The target was an SsgA family sporulation/cell division regulator from Pseudonocardiales.

Target sequence: MNGDTGDTVAQDMFALLHQAAAPVVTRWSYSSADPYAVKVAIQGRGKRWVEWIMARDLLVAGLSGPNGIGDVRVRPERTHDWDVVLIEICSPDGQALLEVDLDLMQHFVDATLEAVPLGGESAAVDMDAEIEKITRSCAG

Starting nanobody, numbered sequentially rather than by an antibody scheme: QLQLVESGGGLVQAGGSMRLSCAASRNIVFIMMGWHRQAPGKQRELVAKIFLDNPGYADSVKGRFTISRDNTKNTVYLQMNSLKVEDTAVYYCAADDRLTFEEYWGQGTQVTVSS

Folding the sequences together gives this model.
Amino acid sequence: MNGDTGDTVAQDMFALLHQAAAPVVTRWSYSSADPYAVKVAIQGRGKRWVEWIMARDLLVAGLSGPNGIGDVRVRPERTHDWDVVLIEICSPDGQALLEVDLDLMQHFVDATLEAVPLGGESAAVDMDAEIEKITRSCAG
Amino acid sequence: QLQLVESGGGLVQAGGSMRLSCAASRNIVFIMMGWHRQAPGKQRELVAKIFLDNPGYADSVKGRFTISRDNTKNTVYLQMNSLKVEDTAVYYCAADDRLTFEEYWGQGTQVTVSS
Repeated sequence: MNGDTGDTVAQDMFALLHQAAAPVVTRWSYSSADPYAVKVAIQGRGKRWVEWIMARDLLVAGLSGPNGIGDVRVRPERTHDWDVVLIEICSPDGQALLEVDLDLMQHFVDATLEAVPLGGESAAVDMDAEIEKITRSCAG
Repeated sequence: QLQLVESGGGLVQAGGSMRLSCAASRNIVFIMMGWHRQAPGKQRELVAKIFLDNPGYADSVKGRFTISRDNTKNTVYLQMNSLKVEDTAVYYCAADDRLTFEEYWGQGTQVTVSS
């Protein structure tokens, strides 16, 4: 069996990208090798992918109520028929507001927590890498 | 403004099948679409919903009903199988435009399931 340190959990989801007024494919992934972070790849024009990294605990908390004070903000929204999660991502070059099905996102988050429970991350943490991810986030 | 027109309702025997259609007046790709129903003396209830090709169903219809959409025709369908007398209701198409946050409703179509 290979010792591949690739993604432990991966899930594709359609999202509404508000700025483009268009559905996009997003690819969500989590690796136990970087247990505090979640990656999202957003499929752009020509099937090119743009990748972002965010804190897992931000995403976990954001499914239950507004969370985030910086370049990534996550909040649930109840519509008449459907619960969604809104994920706002900012960079110096612009911003994206993604809207995804709350149940699909909850499923992804739950799978990451089964792989590495909250409180079980500390042995794998690279604090310098985590700080670098945060400093690449946009200020608005 | 989005207009919704339901069709396909009528009378059907228990155990039978029926397909409802909801034609929208414009593109529905970015719109959360749903079917609701209201039986006499009861509150309106969600039956099925679809957003970005992700369907969802009320427990009472899981395994019997299928929601789908055809974006080239701006139409949402509800395929209803194994119909029961308790499925008798007026069925309403609903839309929630996630870009404008506006809600729209059709006029309804009657479905009557006879024993």

All structures and binding effects described here were computed, and none was measured.

## Variant 1: p.Arg98Thr

The CDR3 mutation p.Arg98Thr was predicted to be harmful relative to the starting design. Binder Arg98 had formed salt bridges with Glu77 and Glu99 on the target's strands. Threonine is short and neutral, so it probably lost both, although the variant could not be placed reliably on the target.

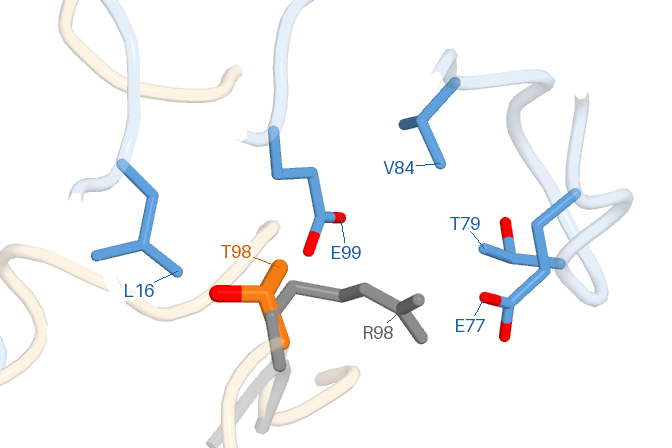
Binder p.Arg98Thr overlaid on the earlier pose, with the old side chain gray, the new one orange, and target residues including Glu77 and Glu99 blue. Throughout, dashed lines are the polar contacts of just the one model drawn; the text follows the consensus of the predictions, so the two can differ.

## Variant 2: p.Phe51Asn

With p.Phe51Asn in CDR2, predicted binding was reduced. The binder's phenylalanine had rested against target Trp82, an aromatic pairing that a small polar amide would be unlikely to replace. No dependable structure was obtained to confirm this.

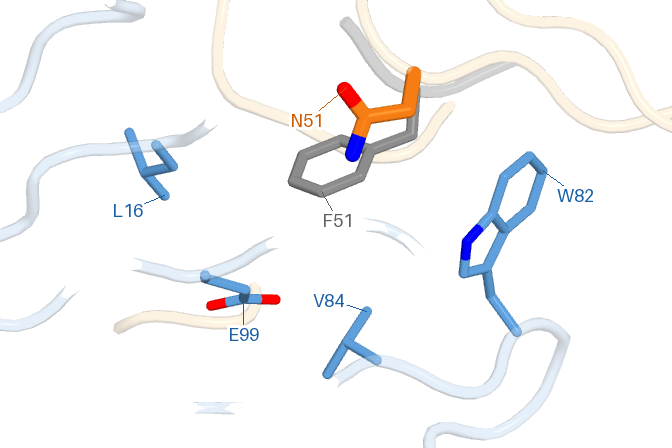
Binder p.Phe51Asn overlaid on the earlier pose, near target Leu16, Trp82 and Val84.

## Variant 3: p.Lys49Ala + p.Leu99Phe

The pair p.Lys49Ala + p.Leu99Phe scored below the starting design. In CDR2, Lys49 had hydrogen-bonded to the backbone of target Asp81 and lain against Trp82, while CDR3 Leu99 had touched target Leu16 and Ala21. A lost hydrogen bond or crowding by the larger ring could have been responsible, but the pose was uncertain and neither mutation was tested alone.

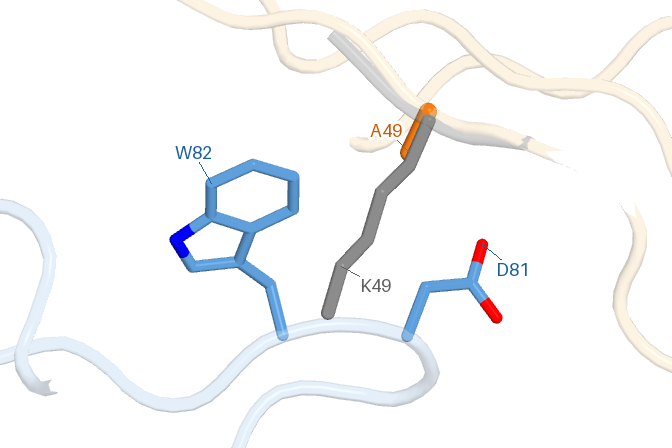
Binder p.Lys49Ala overlaid on the earlier pose, beside target Asp81 and Trp82.

## Variant 4: p.Phe30Ser + p.Lys49Glu

Together, p.Phe30Ser + p.Lys49Glu were predicted to destabilize the complex. In CDR1, Phe30 had covered the target's Ala21, Ala22 and Pro23. Serine offered less nonpolar surface, and glutamate may have brought a negative charge close to target Asp81. The two effects could not be separated, and no convincing pose emerged.

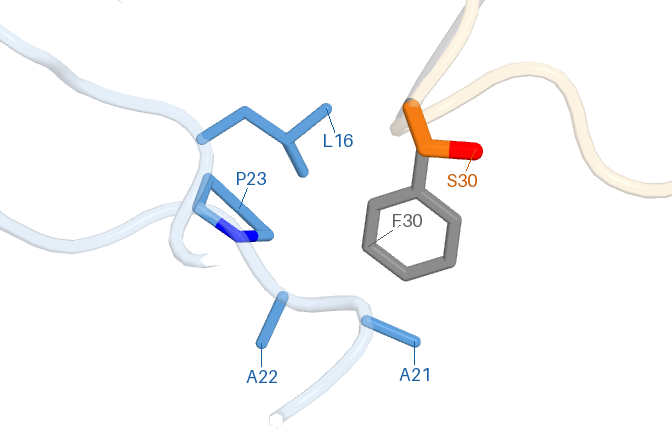
Binder p.Phe30Ser overlaid on the earlier pose, with target Ala21, Ala22 and Pro23.

## Variant 5: p.Phe101Arg

Predicted binding was greatly improved by p.Phe101Arg in CDR3. The phenylalanine had only grazed target His18, whereas arginine formed a salt bridge with target Glu77, suggesting that this acidic patch could use a second positive partner. Binder Leu46 also gained contact with target Trp82, and binder Val29 lost contact with target Pro23. This variant became the best design so far, and the mutation was carried forward.

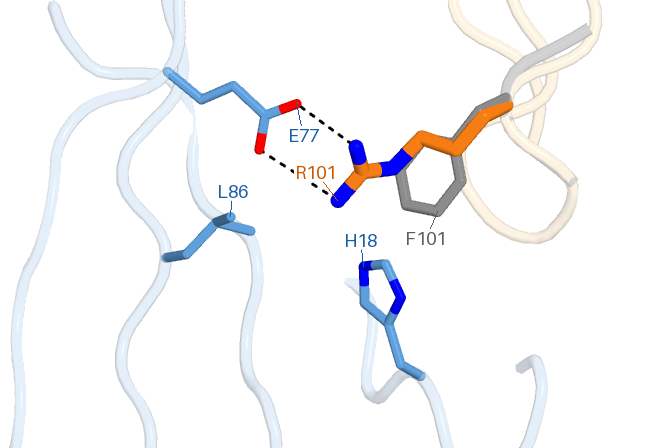
Binder p.Phe101Arg with target His18, Glu77 and Leu86.

## Variant 6: p.Met32Gly

The CDR1 variant p.Met32Gly scored below the best design so far. Methionine had lightly touched target Thr79, Trp82 and Val84, and glycine kept only a faint contact with Trp82. Among other rearrangements, binder Lys49 exchanged a salt bridge with target Asp101 for a hydrogen bond to the Asp81 backbone. The methionine may therefore have helped to position its neighbours.

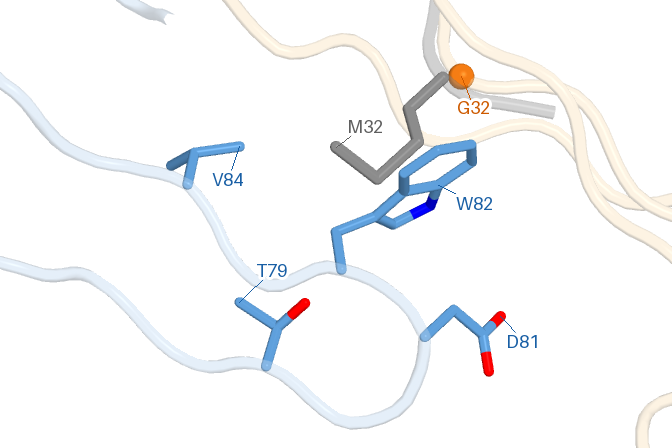
Binder p.Met32Gly with target Thr79, Trp82 and Val84.

## Variant 7: p.Lys49Phe

In CDR2, p.Lys49Phe was predicted to be very harmful. Lysine had both leaned on target Trp82 and paired with target Asp101. A phenyl ring might supply packing but cannot supply charge, which plausibly explained the result, though the variant's placement remained unresolved.

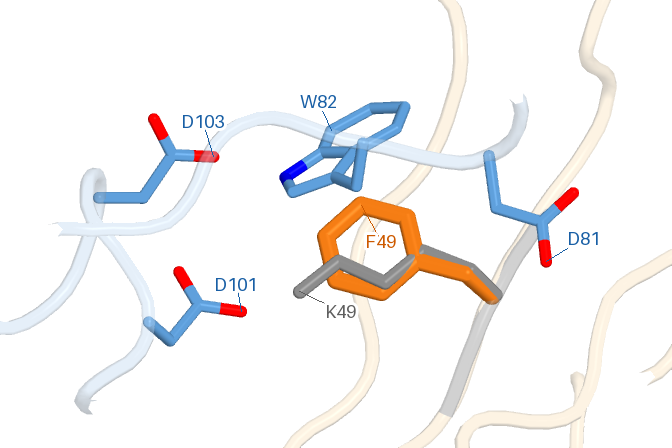
Binder p.Lys49Phe overlaid on the earlier pose, near target Trp82 and Asp101.

## Variant 8: p.Asp96Lys

The CDR3 mutation p.Asp96Lys was predicted to destabilize the complex strongly. Aspartate had made only marginal contact with target Thr79 and His80, and the lysine variant gave no trustworthy pose. The contacts did not explain so large an effect.

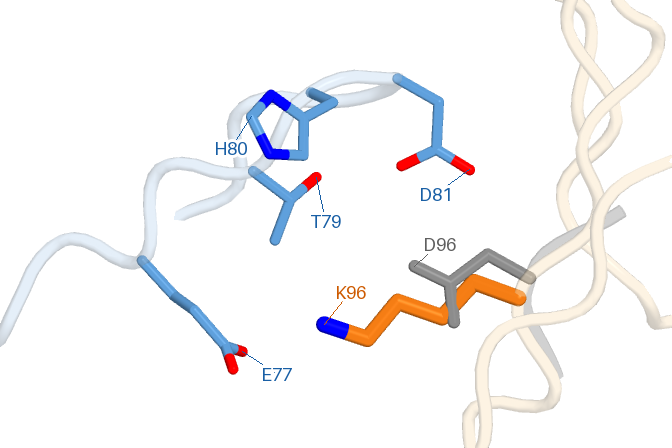
Binder p.Asp96Lys with target Glu77, Thr79 and His80.

## Variant 9: p.Asp96Leu

With p.Asp96Leu, predicted binding was sharply reduced. Leucine found no lasting partner on the target. Binder Arg98 lost its packing against target Thr79, and binder Phe51 replaced Leu46 against target Trp82. One possibility is that aspartate had mattered indirectly, by holding CDR3 in shape.

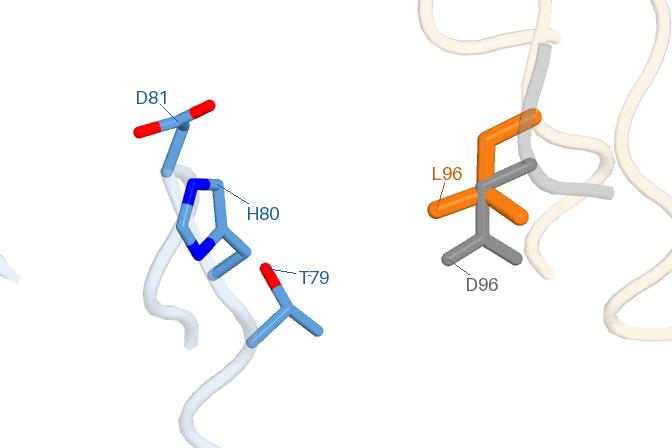
Binder p.Asp96Leu with target Thr79, His80 and Asp81.

## Variant 10: p.Arg98Tyr

The variant p.Arg98Tyr scored far below the best design so far. The CDR3 arginine had bridged target Glu77 and Glu99 while resting on Thr79. Tyrosine could not be modelled in a reliable complex, and its hydroxyl was presumably a poor substitute for a positive charge.

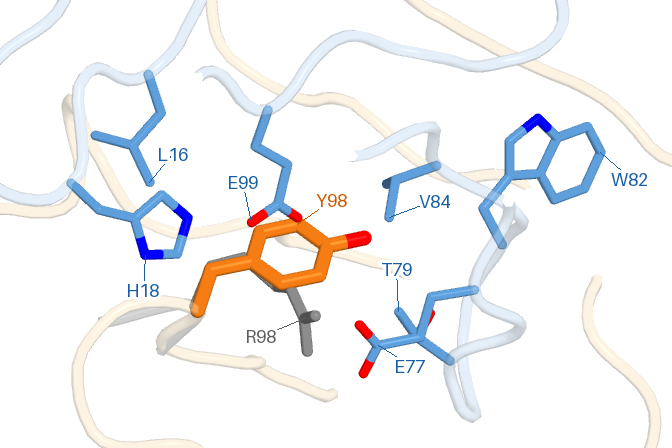
Binder p.Arg98Tyr overlaid on the earlier pose, among target Glu77, Thr79 and Glu99.

## Variant 11: p.Arg98Asn

At the same position, p.Arg98Asn was predicted to be highly harmful. Asparagine can donate hydrogen bonds, but it probably lacked the reach and charge to engage both target glutamates. Its actual contacts remained uncertain.

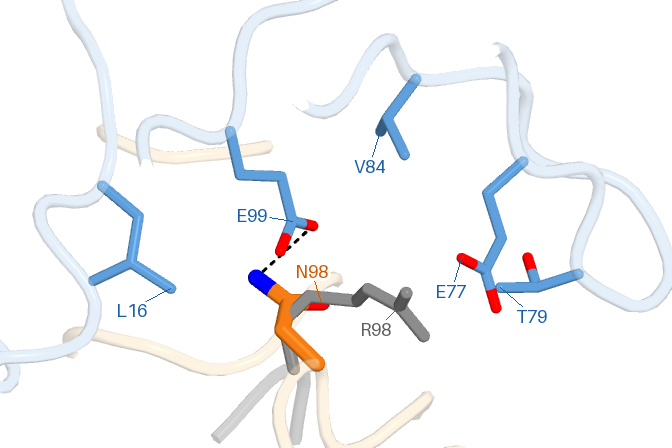
Binder p.Arg98Asn with target Glu77, Thr79 and Glu99.

## Variant 12: p.Asp96Phe

Predicted binding was much reduced by p.Asp96Phe. The ring reached target Trp82, but binder Leu46 lost its contact with that residue, and binder Arg98 no longer packed against target Thr79. The new aromatic contact apparently did not compensate for losing the aspartate.

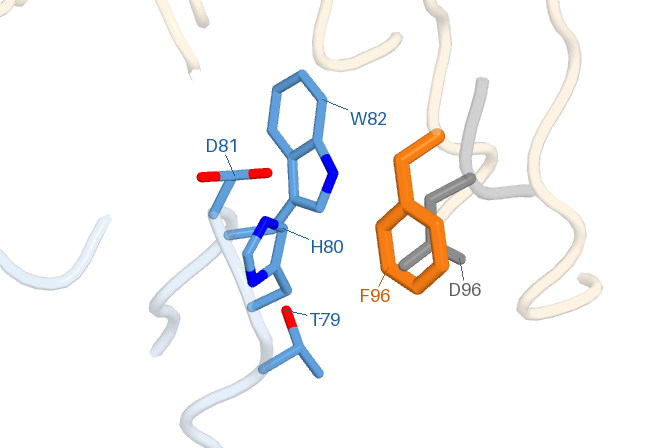
Binder p.Asp96Phe with target Thr79, His80 and Trp82.

## Variant 13: p.Arg98Trp

The mutation p.Arg98Trp was predicted to destabilize the complex severely, and it yielded no well-defined pose. Tryptophan is large but cannot form the salt bridges to target Glu77 and Glu99. Since small and large neutral replacements had all fared worse, charge seemed more important here than bulk.

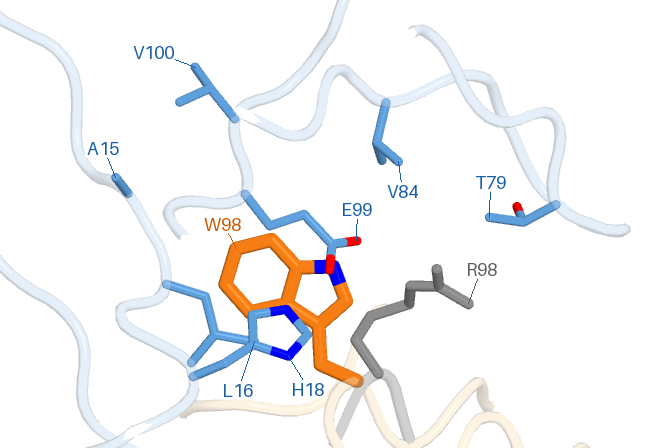
Binder p.Arg98Trp overlaid on the earlier pose, near target Leu16, Thr79 and Glu99.

## Variant 14: p.Asp96Arg + p.Leu99Gly

The CDR3 combination p.Asp96Arg + p.Leu99Gly scored below the best design so far. Binder Arg96 formed a salt bridge with target Glu77 and a hydrogen bond with Thr79, while glycine gave up leucine's contacts with target Leu16, His18 and Ala21. The nanobody shifted, and CDR2 gained contacts with target Phe14 and Asp103. Lost nonpolar packing may have outweighed these gains, but neither mutation was examined separately.

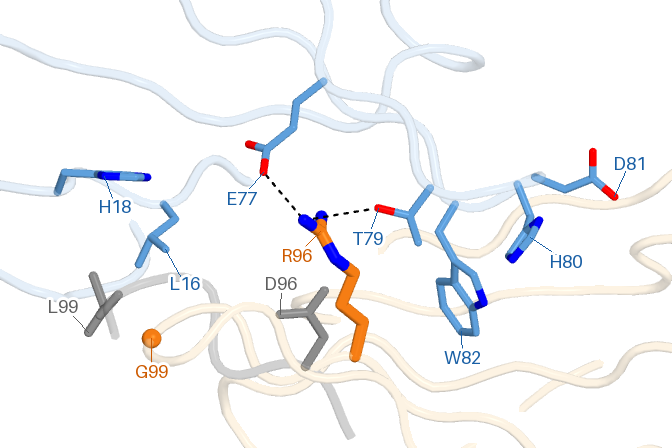
Binder p.Asp96Arg + p.Leu99Gly with target Leu16, Ala21, Glu77 and Thr79.

## Variant 15: p.Phe30Thr + p.Leu99Val

The pair p.Phe30Thr + p.Leu99Val was predicted to be helpful. In CDR1, threonine kept the contact with target Ala22 and traded Pro23 for Leu16. In CDR3, valine retained target Leu16 and Ala21 but no longer reached His18. Compact, branched side chains may have fitted better around target Leu16, although the gain could not be assigned to either alone. Both mutations were carried forward.

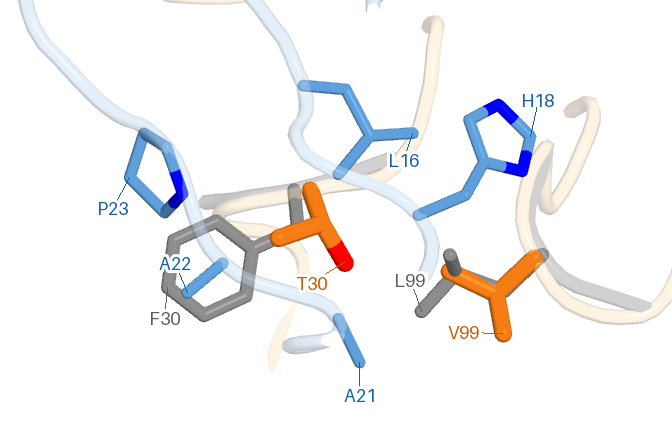
Binder p.Phe30Thr + p.Leu99Val with target Leu16, Ala21, Ala22 and Pro23.

## Variant 16: p.Gly34Thr

In CDR1, p.Gly34Thr was predicted to stabilize the complex and was retained. Glycine had made no persistent contact, and threonine only brushed His80 in a target loop. Elsewhere, binder Asn54 and Asp96 gained hydrogen bonds to target Asp103 and Thr79, respectively, and binder Arg98 came to rest against target Leu16. The benefit may thus have been indirect, with the added side chain settling the surrounding loops.

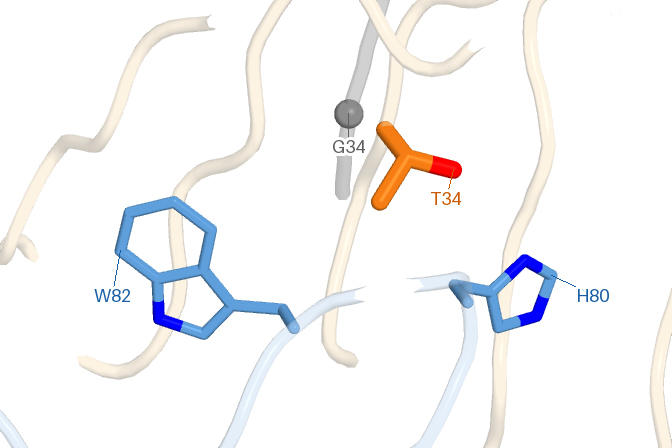
Binder p.Gly34Thr with target His80 and Trp82.

## The resulting design and the target's preferences

The best design overall carried p.Phe30Thr + p.Gly34Thr + p.Leu99Val + p.Phe101Arg. It scored far above the starting nanobody, and its interface was predicted with confidence.

Final sequence: QLQLVESGGGLVQAGGSMRLSCAASRNIVTIMMTWHRQAPGKQRELVAKIFLDNPGYADSVKGRFTISRDNTKNTVYLQMNSLKVEDTAVYYCAADDRVTREEYWGQGTQVTVSS

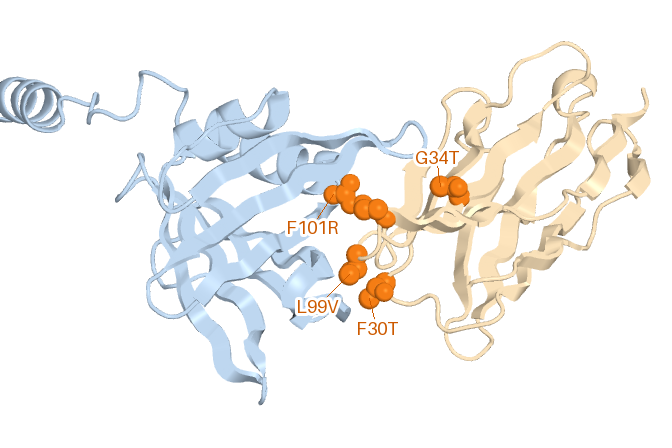
The whole final complex, with the target pale blue, the binder pale orange and side chains that differ from the start as orange spheres.

The predictions favored positive charge facing the target's acidic strand residues: binder Arg98 at Glu77 and Glu99, binder Arg101 at Glu77, and binder Lys49 at Asp101. Around target Leu16, they favored the binder's compact Thr30 and Val99 as a pair, alongside hydrophobic Phe51 and the untested Leu52. Near target Thr79 and His80, they preferred Met32, Thr34 and Asp96 in the binder, even though these made only modest direct contact.

The changes to avoid in the binder were neutral residues at position 98, loss of the lysine at 49, asparagine at 51, glycine at 32, and hydrophobic or positive replacements for Asp96. At that last position, gaining a new target contact was not enough to improve predicted binding.